Fitting a Minibinder to a Streptomyces SH3 Domain-Containing Protein

An exposed β-strand beside a helix poses two chemical problems at once. The strand's backbone needs hydrogen-bond partners to replace the water that a binder displaces, while the nonpolar side chains of strand and helix need a surface of matching shape. The target here, an SH3 domain-containing protein from Streptomyces, presents such a site to a 91-residue minibinder.

Target sequence: MGAGDRSIVAVYTLQPAGTSFGAAYTDVNRLVRSLDVPGGVRPEGTWFGTWGTDVRVRAEANTSSATLTRLPAGVEVLVRCQKRGEKVAVPPYENDWWAELPLYGGYMTNIYVSSPENELPGVRLC

Starting binder sequence: GRPRVRRLPIPFRGSGGENPATVIFAESLRDLIEELRRPSMRREIRSNLSPEYSLFMFVFDARTGRFLTGSPIRSMDNLDRIIRILEELDQ

Here is the predicted structure of the unmutated complex.
Amino acid sequence: MGAGDRSIVAVYTLQPAGTSFGAAYTDVNRLVRSLDVPGGVRPEGTWFGTWGTDVRVRAEANTSSATLTRLPAGVEVLVRCQKRGEKVAVPPYENDWWAELPLYGGYMTNIYVSSPENELPGVRLC
Amino acid sequence: GRPRVRRLPIPFRGSGGENPATVIFAESLRDLIEELRRPSMRREIRSNLSPEYSLFMFVFDARTGRFLTGSPIRSMDNLDRIIRILEELDQ
């Protein structure tokens, strides 16, 4: 990369109290696209809350595949679809469903998704 | 060459009013990490921590627009976590 090239754009913003991560992301993504930064296609899906810290996003729906990134606490995830995969246990919970996260290009166990059900409501099968 | 980090204040409207977004362009993850560690940058972010607002940071690959990481910032620990994630992505 030569002098003057830009490879990374970061945005920080103050939003009204109570603004969700997903809403803030949506507005910021629109801003970034307007700055003549090439934008990815806004992927379809449903936003869900998450719990836990350092939740891993994996290349496949199992814990043996590569870790692509880790999620900070307090983020929401956009879930495109879900599928069965390796059962994960975080007592007293266990879950063998995995969410495909298009923003990261990988999978996260549904056990860390804030949902009353292991299989996420309204989310299609991959 | 020596990359330059550039900051742009840009008007950004959310519900409830107009708040500027600060857009930071960096030539590399390393350059962004260095900027986020600068005392002046950390003081600015800390000064914006308030119960009246929700502060967020989002980081994108400028070439593709791909989202790399992001978090609400409720404390400087949240910023430090973003920095650690960026360091891991930089490897």

All structures and effects on binding described here are computed by a model that predicts structure, and none is measured at the bench.

In the starting design, the binder's second and third strands pair with either side of the target strand that runs from Ile8 to Pro16. Binder Phe56, Phe58 and Phe60 reach from the third strand to the target helix spanning Phe21 to Val32. Each step edits the best design so far and is judged against it.

The first step, F60L+P72R, leaves predicted binding about the same, and neither edit is kept. Binder Leu60 retains the backbone hydrogen bond to target Val9 and the contact with Val32, but falls short of Tyr25 and Val28. In the binder's fourth strand, Arg72 trades proline's packing against target Phe21 for a hydrogen bond to the Thr19 backbone. A smaller nonpolar residue seems tolerable at position 60, although the edits could offset each other.

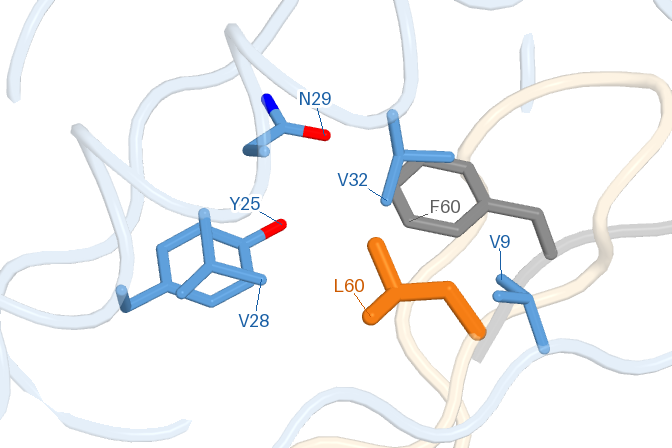
F60L, with the old side chain in gray, the new one in orange, and target residues including Tyr25, Val28 and Val32 in blue. Throughout, dashed lines are the polar contacts of just the one model drawn; the description keeps to bonds found in a majority of the models.

F58E+S71Y brings a large predicted loss and is discarded. Binder Glu58 still lies against target Phe21, Tyr25 and Val28 and hydrogen-bonds to the Tyr25 backbone, but loses Ala24. In the fourth strand, Tyr71 meets target Pro72, whereas serine only grazed Phe21. Burying a carboxylate among nonpolar groups is the likely cost, though this step cannot separate the edits.

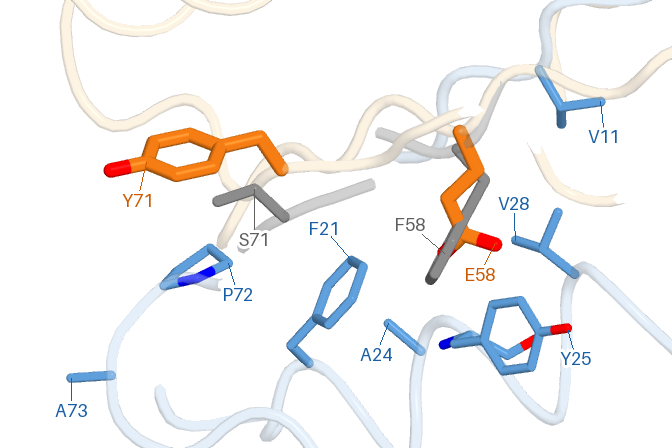
F58E+S71Y among target Phe21, Tyr25, Val28 and Pro72.

L55S comes out ahead in the prediction and is carried forward. Leu55, in the binder's third strand, rests on target Tyr12, Thr13 and Leu14, which serine hardly reaches. Target Tyr12 also changes partners in the binder's second helix, leaving Met41 and exchanging a hydrogen bond with Glu44 for one with Asn48. The smaller side chain may give the tyrosine room to settle.

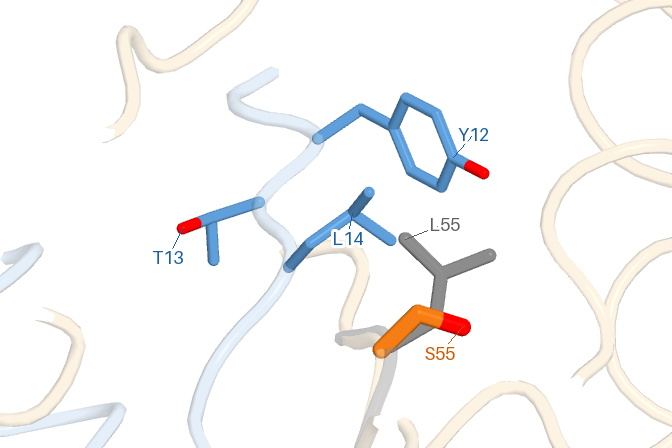
L55S beside target Tyr12, Thr13 and Leu14, with the old binder laid onto the new pose.

F58K is predicted to bind far worse, so the phenylalanine stays. Lysine preserves the backbone pairing with target Val11, touches Val28 and hydrogen-bonds to Asn29, but abandons Phe21, Ala24 and Tyr25. This single edit suggests that a flexible, charged chain is a poor substitute for a ring on the nonpolar face of the helix.

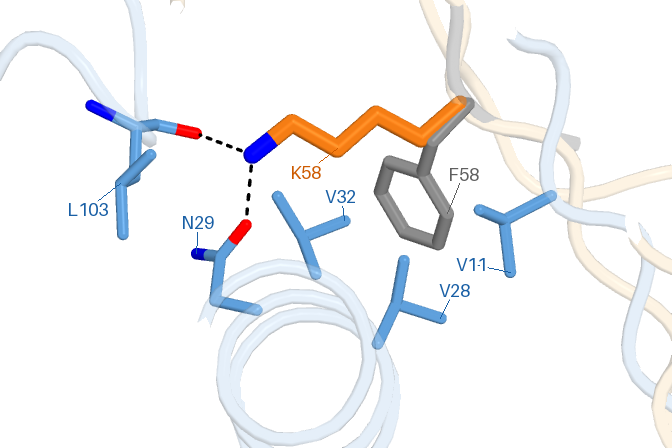
F58K near target Val11, Val28 and Asn29, with the old binder laid onto the new pose.

With G1S+R66K the prediction is essentially unchanged, and the pair is dropped. Binder residue 1 has no lasting contact with the target in either form. Lys66, in a binder loop, lies against target Tyr104 as arginine did, and also touches Leu103 and hydrogen-bonds to its backbone, to no evident benefit.

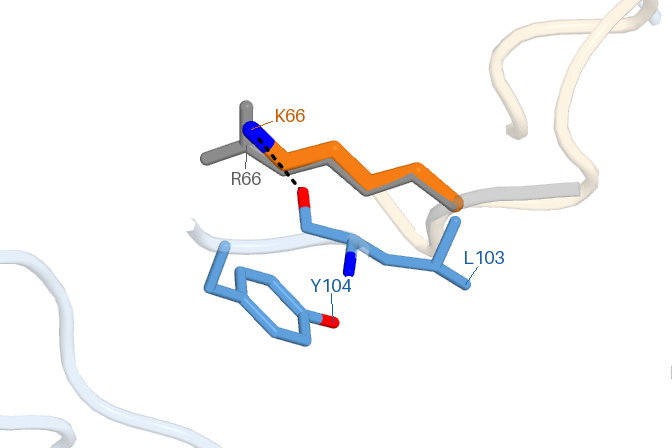
R66K beside target Leu103 and Tyr104, with the old binder laid onto the new pose.

G65W scores level with the best design so far and is not kept. Glycine in this binder loop only brushes target Leu103, while tryptophan covers Val32, Pro43 and Leu103. Losses elsewhere, including the contact of binder Phe12 with target Val28, may cancel the added packing.

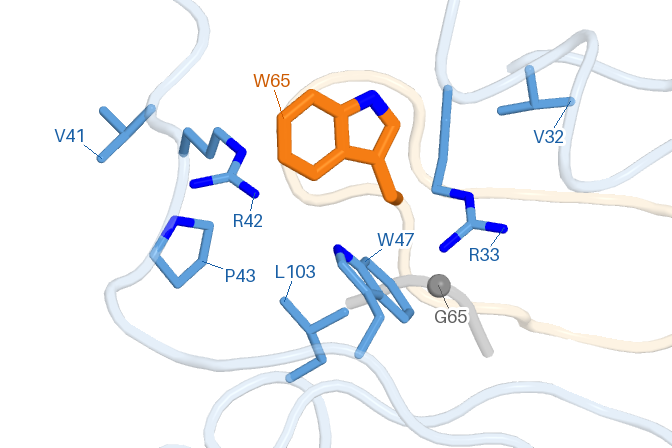
G65W among target Val32, Pro43 and Leu103.

F25R+R63F yields neither a predicted gain nor a loss and is set aside. Phe25, in the binder's second strand, sits against target Val9 and Leu35, whereas arginine merely skims Ile8, Val9 and Asp36. Binder loop position 63 stays at the fringe, near target Ser7. The packing of the Phe25 ring appears dispensable here.

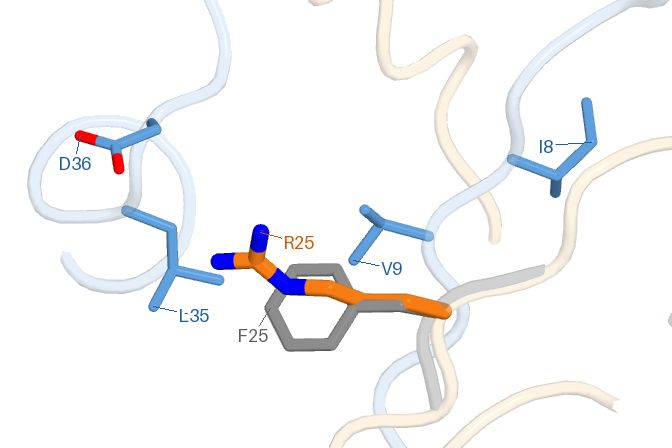
F25R near target Val9, Leu35 and Asp36, with the old binder laid onto the new pose.

G70S makes little difference to predicted binding, and glycine remains. Serine gives this position in the binder's fourth strand a firmer contact with target Phe21, but binder Pro72 loses its own contact with that ring. One interaction may simply replace the other.

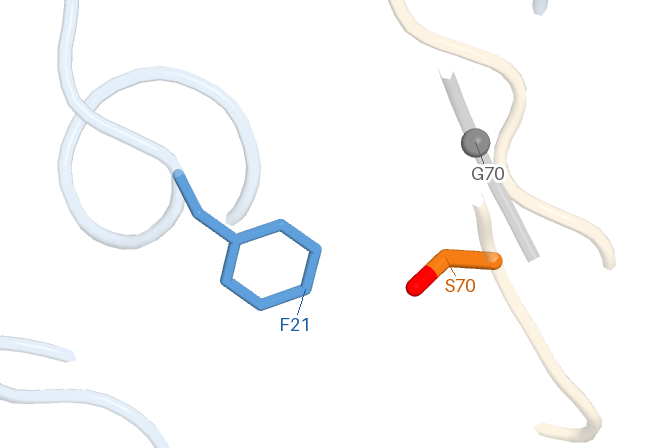
G70S beside target Phe21.

F58W is predicted to weaken binding and is rejected. Tryptophan keeps all of the phenylalanine's target partners and adds Thr13, so its own contacts do not explain the result. Binder Phe12 does lose target Leu31, and the larger ring may disturb the surrounding fit. Taken with glutamate and lysine, this suggests that position 58 is sensitive to size as well as polarity.

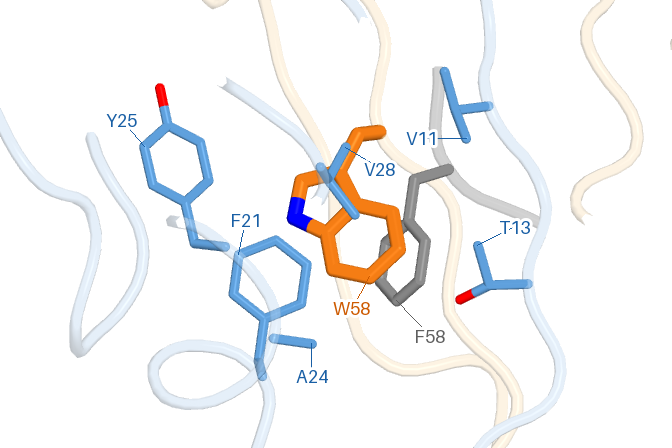
F58W among target Thr13, Phe21, Ala24, Tyr25 and Val28.

F25I is predicted to bind about equally well and is not adopted. The branched side chain touches target Val37 in place of Val9 and Leu35. As with arginine, the binder seems to have no particular need for an aromatic ring here.

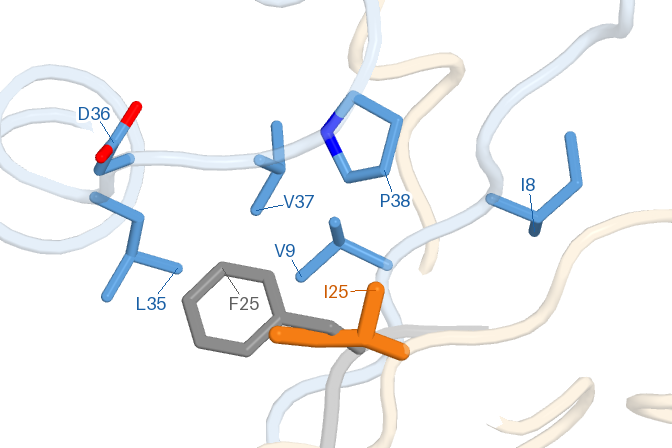
F25I near target Val9, Leu35 and Val37.

E27S gives a predicted gain and joins L55S in the best design so far. Glutamate in this binder loop hovers near target Asp5, Arg6 and Ser7, while serine forms a backbone-to-backbone hydrogen bond with Arg6. A small, neutral residue may let the main chains approach and extend their pairing. The model also shifts elsewhere, with binder Leu8 and Ile10 replacing Phe12 against target Asp27, Val28 and Leu31, so the cause need not be wholly local.

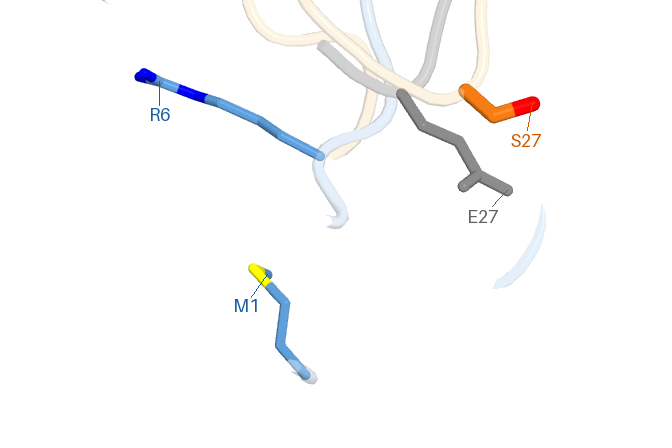
E27S with target Met1 and Arg6.

F60R+D61E comes out behind in the prediction, and both edits are dropped. Binder Arg60 hydrogen-bonds to target Asn29 and still touches Val32, but gives up side-chain packing with Val9, Tyr25 and Val28. Next along the strand, Glu61 loses the salt bridge that aspartate makes with target Arg6, despite having the same charge. Either change could account for the loss.

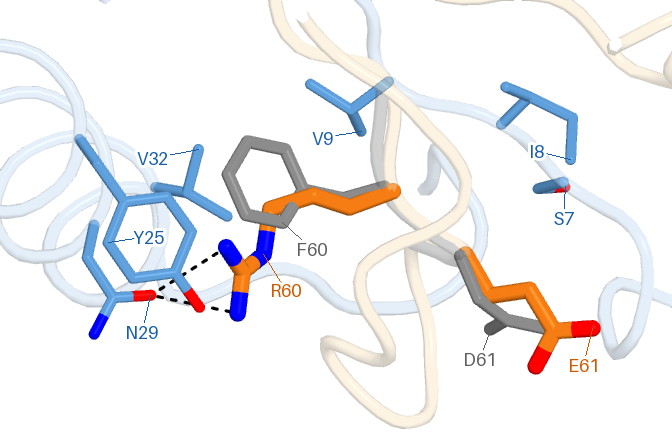
F60R+D61E near target Ser7, Val9, Tyr25, Asn29 and Val32, with the old binder laid onto the new pose.

N19L+F67M is predicted to strengthen binding, and both edits are carried forward. In the binder's second strand, Leu19 exchanges asparagine's hydrogen bond to the backbone of target Leu14 for packing against Gln15 and Pro16. Binder loop residue Met67 keeps target Tyr25 and Tyr104, releases Pro72, and gains both packing and a backbone hydrogen bond with Leu103. Methionine's flexibility may help the two loops meet, but neither edit is tested alone.

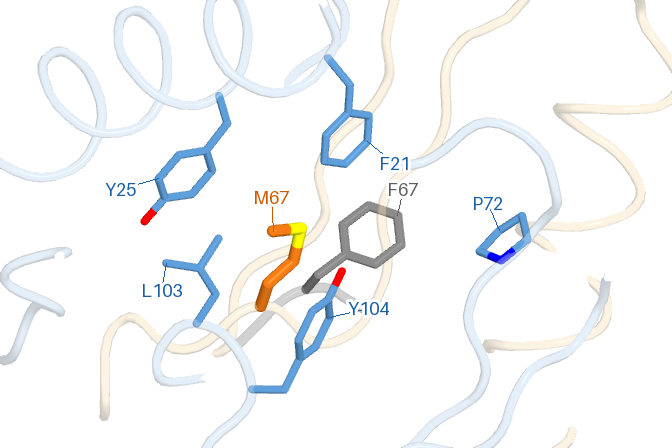
F67M among target Tyr25, Pro72, Leu103 and Tyr104.

After E44D the prediction holds steady, and glutamate is retained. By now this residue in the binder's second helix only grazes target Tyr12, and the shorter aspartate makes no consistent contact. There is apparently little to lose.

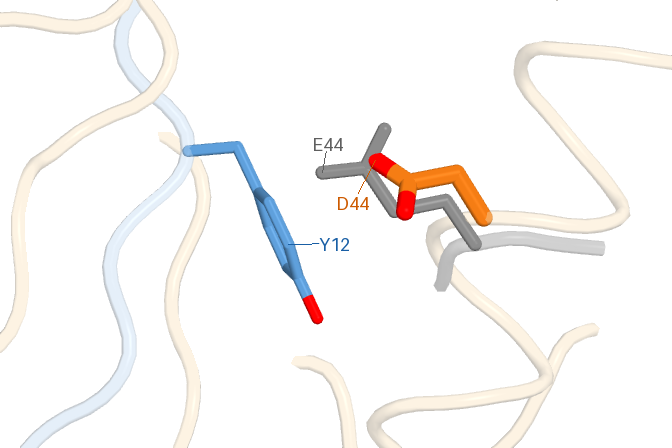
E44D near target Tyr12.

I85V scores below the best design so far in the prediction and is not kept. Ile85, in the binder's third helix, fits against target Arg70 and Pro72, while valine, one carbon smaller, scarcely reaches Thr69 and Arg70. Binder Leu89 also loses target Thr69, and binder Asp61 its salt bridge to target Arg6. Isoleucine's extra reach probably helps seat this helix.

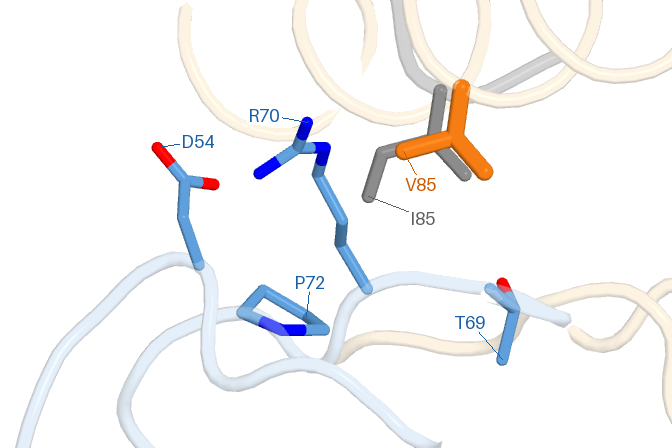
I85V beside target Thr69, Arg70 and Pro72.

F60Y produces a predicted loss, so phenylalanine is retained. Tyrosine keeps target Val28 and Val32, loses Tyr25 and hydrogen-bonds to Asn29. Leucine also lost Tyr25 without an evident penalty, albeit in a paired edit, so the hydroxyl is the likelier problem. As with arginine, a bond to Asn29 may not repay the cost of taking a polar group out of water.

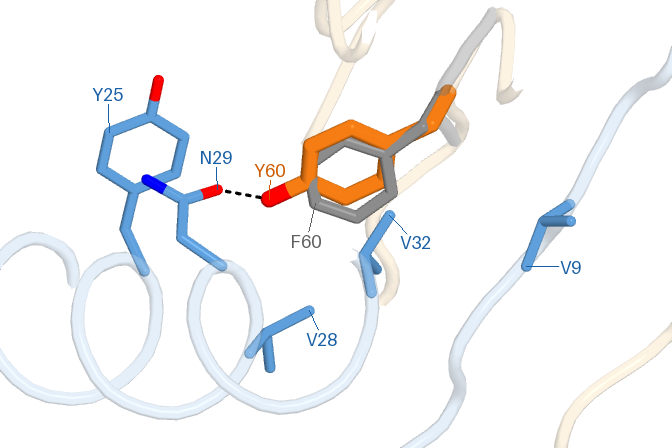
F60Y among target Tyr25, Val28, Asn29 and Val32, with the old binder laid onto the new pose.

F25G+L29A comes out far behind in the prediction and is discarded. Binder Gly25 cannot cover target Val9 and Leu35, and Ala29, in the first helix, loses leucine's hold on target Ile8. Farther away, binder Met67 loses its backbone bond to target Leu103. Since position 25 tolerates arginine and isoleucine, the missing ring is an unlikely explanation by itself. Glycine may loosen the pairing strand, Leu29 may matter in its own right, or both.

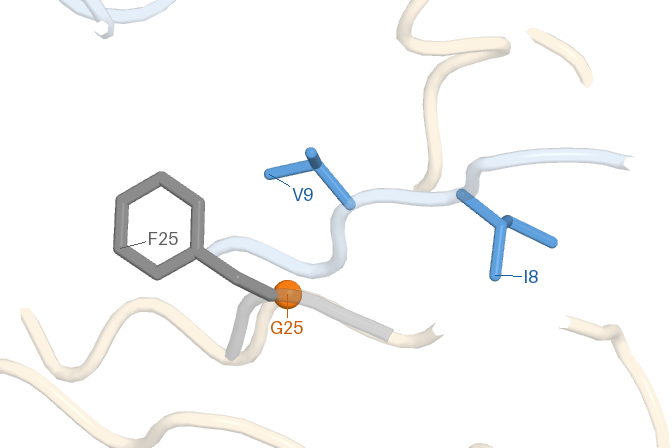
F25G beside target Ile8 and Val9, with the old binder laid onto the new pose.

The best design overall carries N19L+E27S+L55S+F67M. It is predicted to bind far better than the starting design, and its interface is modelled with confidence.

Final binder sequence: GRPRVRRLPIPFRGSGGELPATVIFASSLRDLIEELRRPSMRREIRSNLSPEYSSFMFVFDARTGRMLTGSPIRSMDNLDRIIRILEELDQ

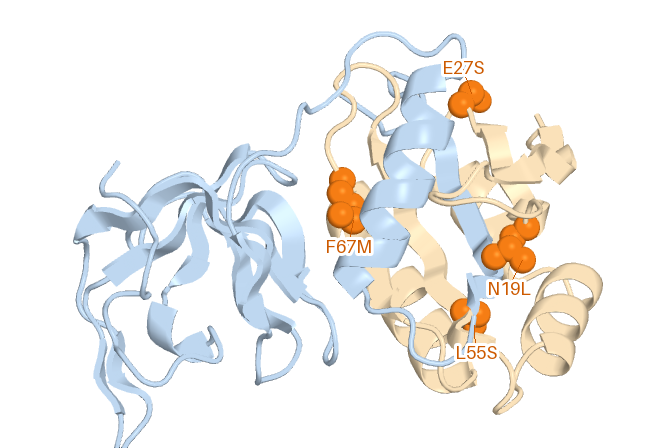
The whole final complex, with the target in pale blue, the binder in pale orange and the side chains of N19L+E27S+L55S+F67M as orange spheres.

The predictions favor a binder that pairs with both edges of the target strand, through the backbones of binder residues 22, 24 and 26 on one side and 54, 56, 58 and 60 on the other, while Phe56, Phe58 and Phe60 cover the target helix. Binder position 58 prefers phenylalanine to every replacement tried, and position 60 appears to need a nonpolar side chain. Ile85 is favored over valine against target Arg70 and Pro72. Serine is preferred at binder positions 27 and 55, near target Arg6 and Tyr12 respectively, and binder Leu19 and Met67 are favored as a pair.

The changes to avoid in the binder, according to the predictions, are charge or extra bulk at position 58, polar groups at position 60, a shorter side chain at position 85, and stripping positions 25 and 29 together. Added contacts at positions 65, 66 and 70 bring no predicted gain, so the priority is to preserve the strand pairing and the close nonpolar fit beside it.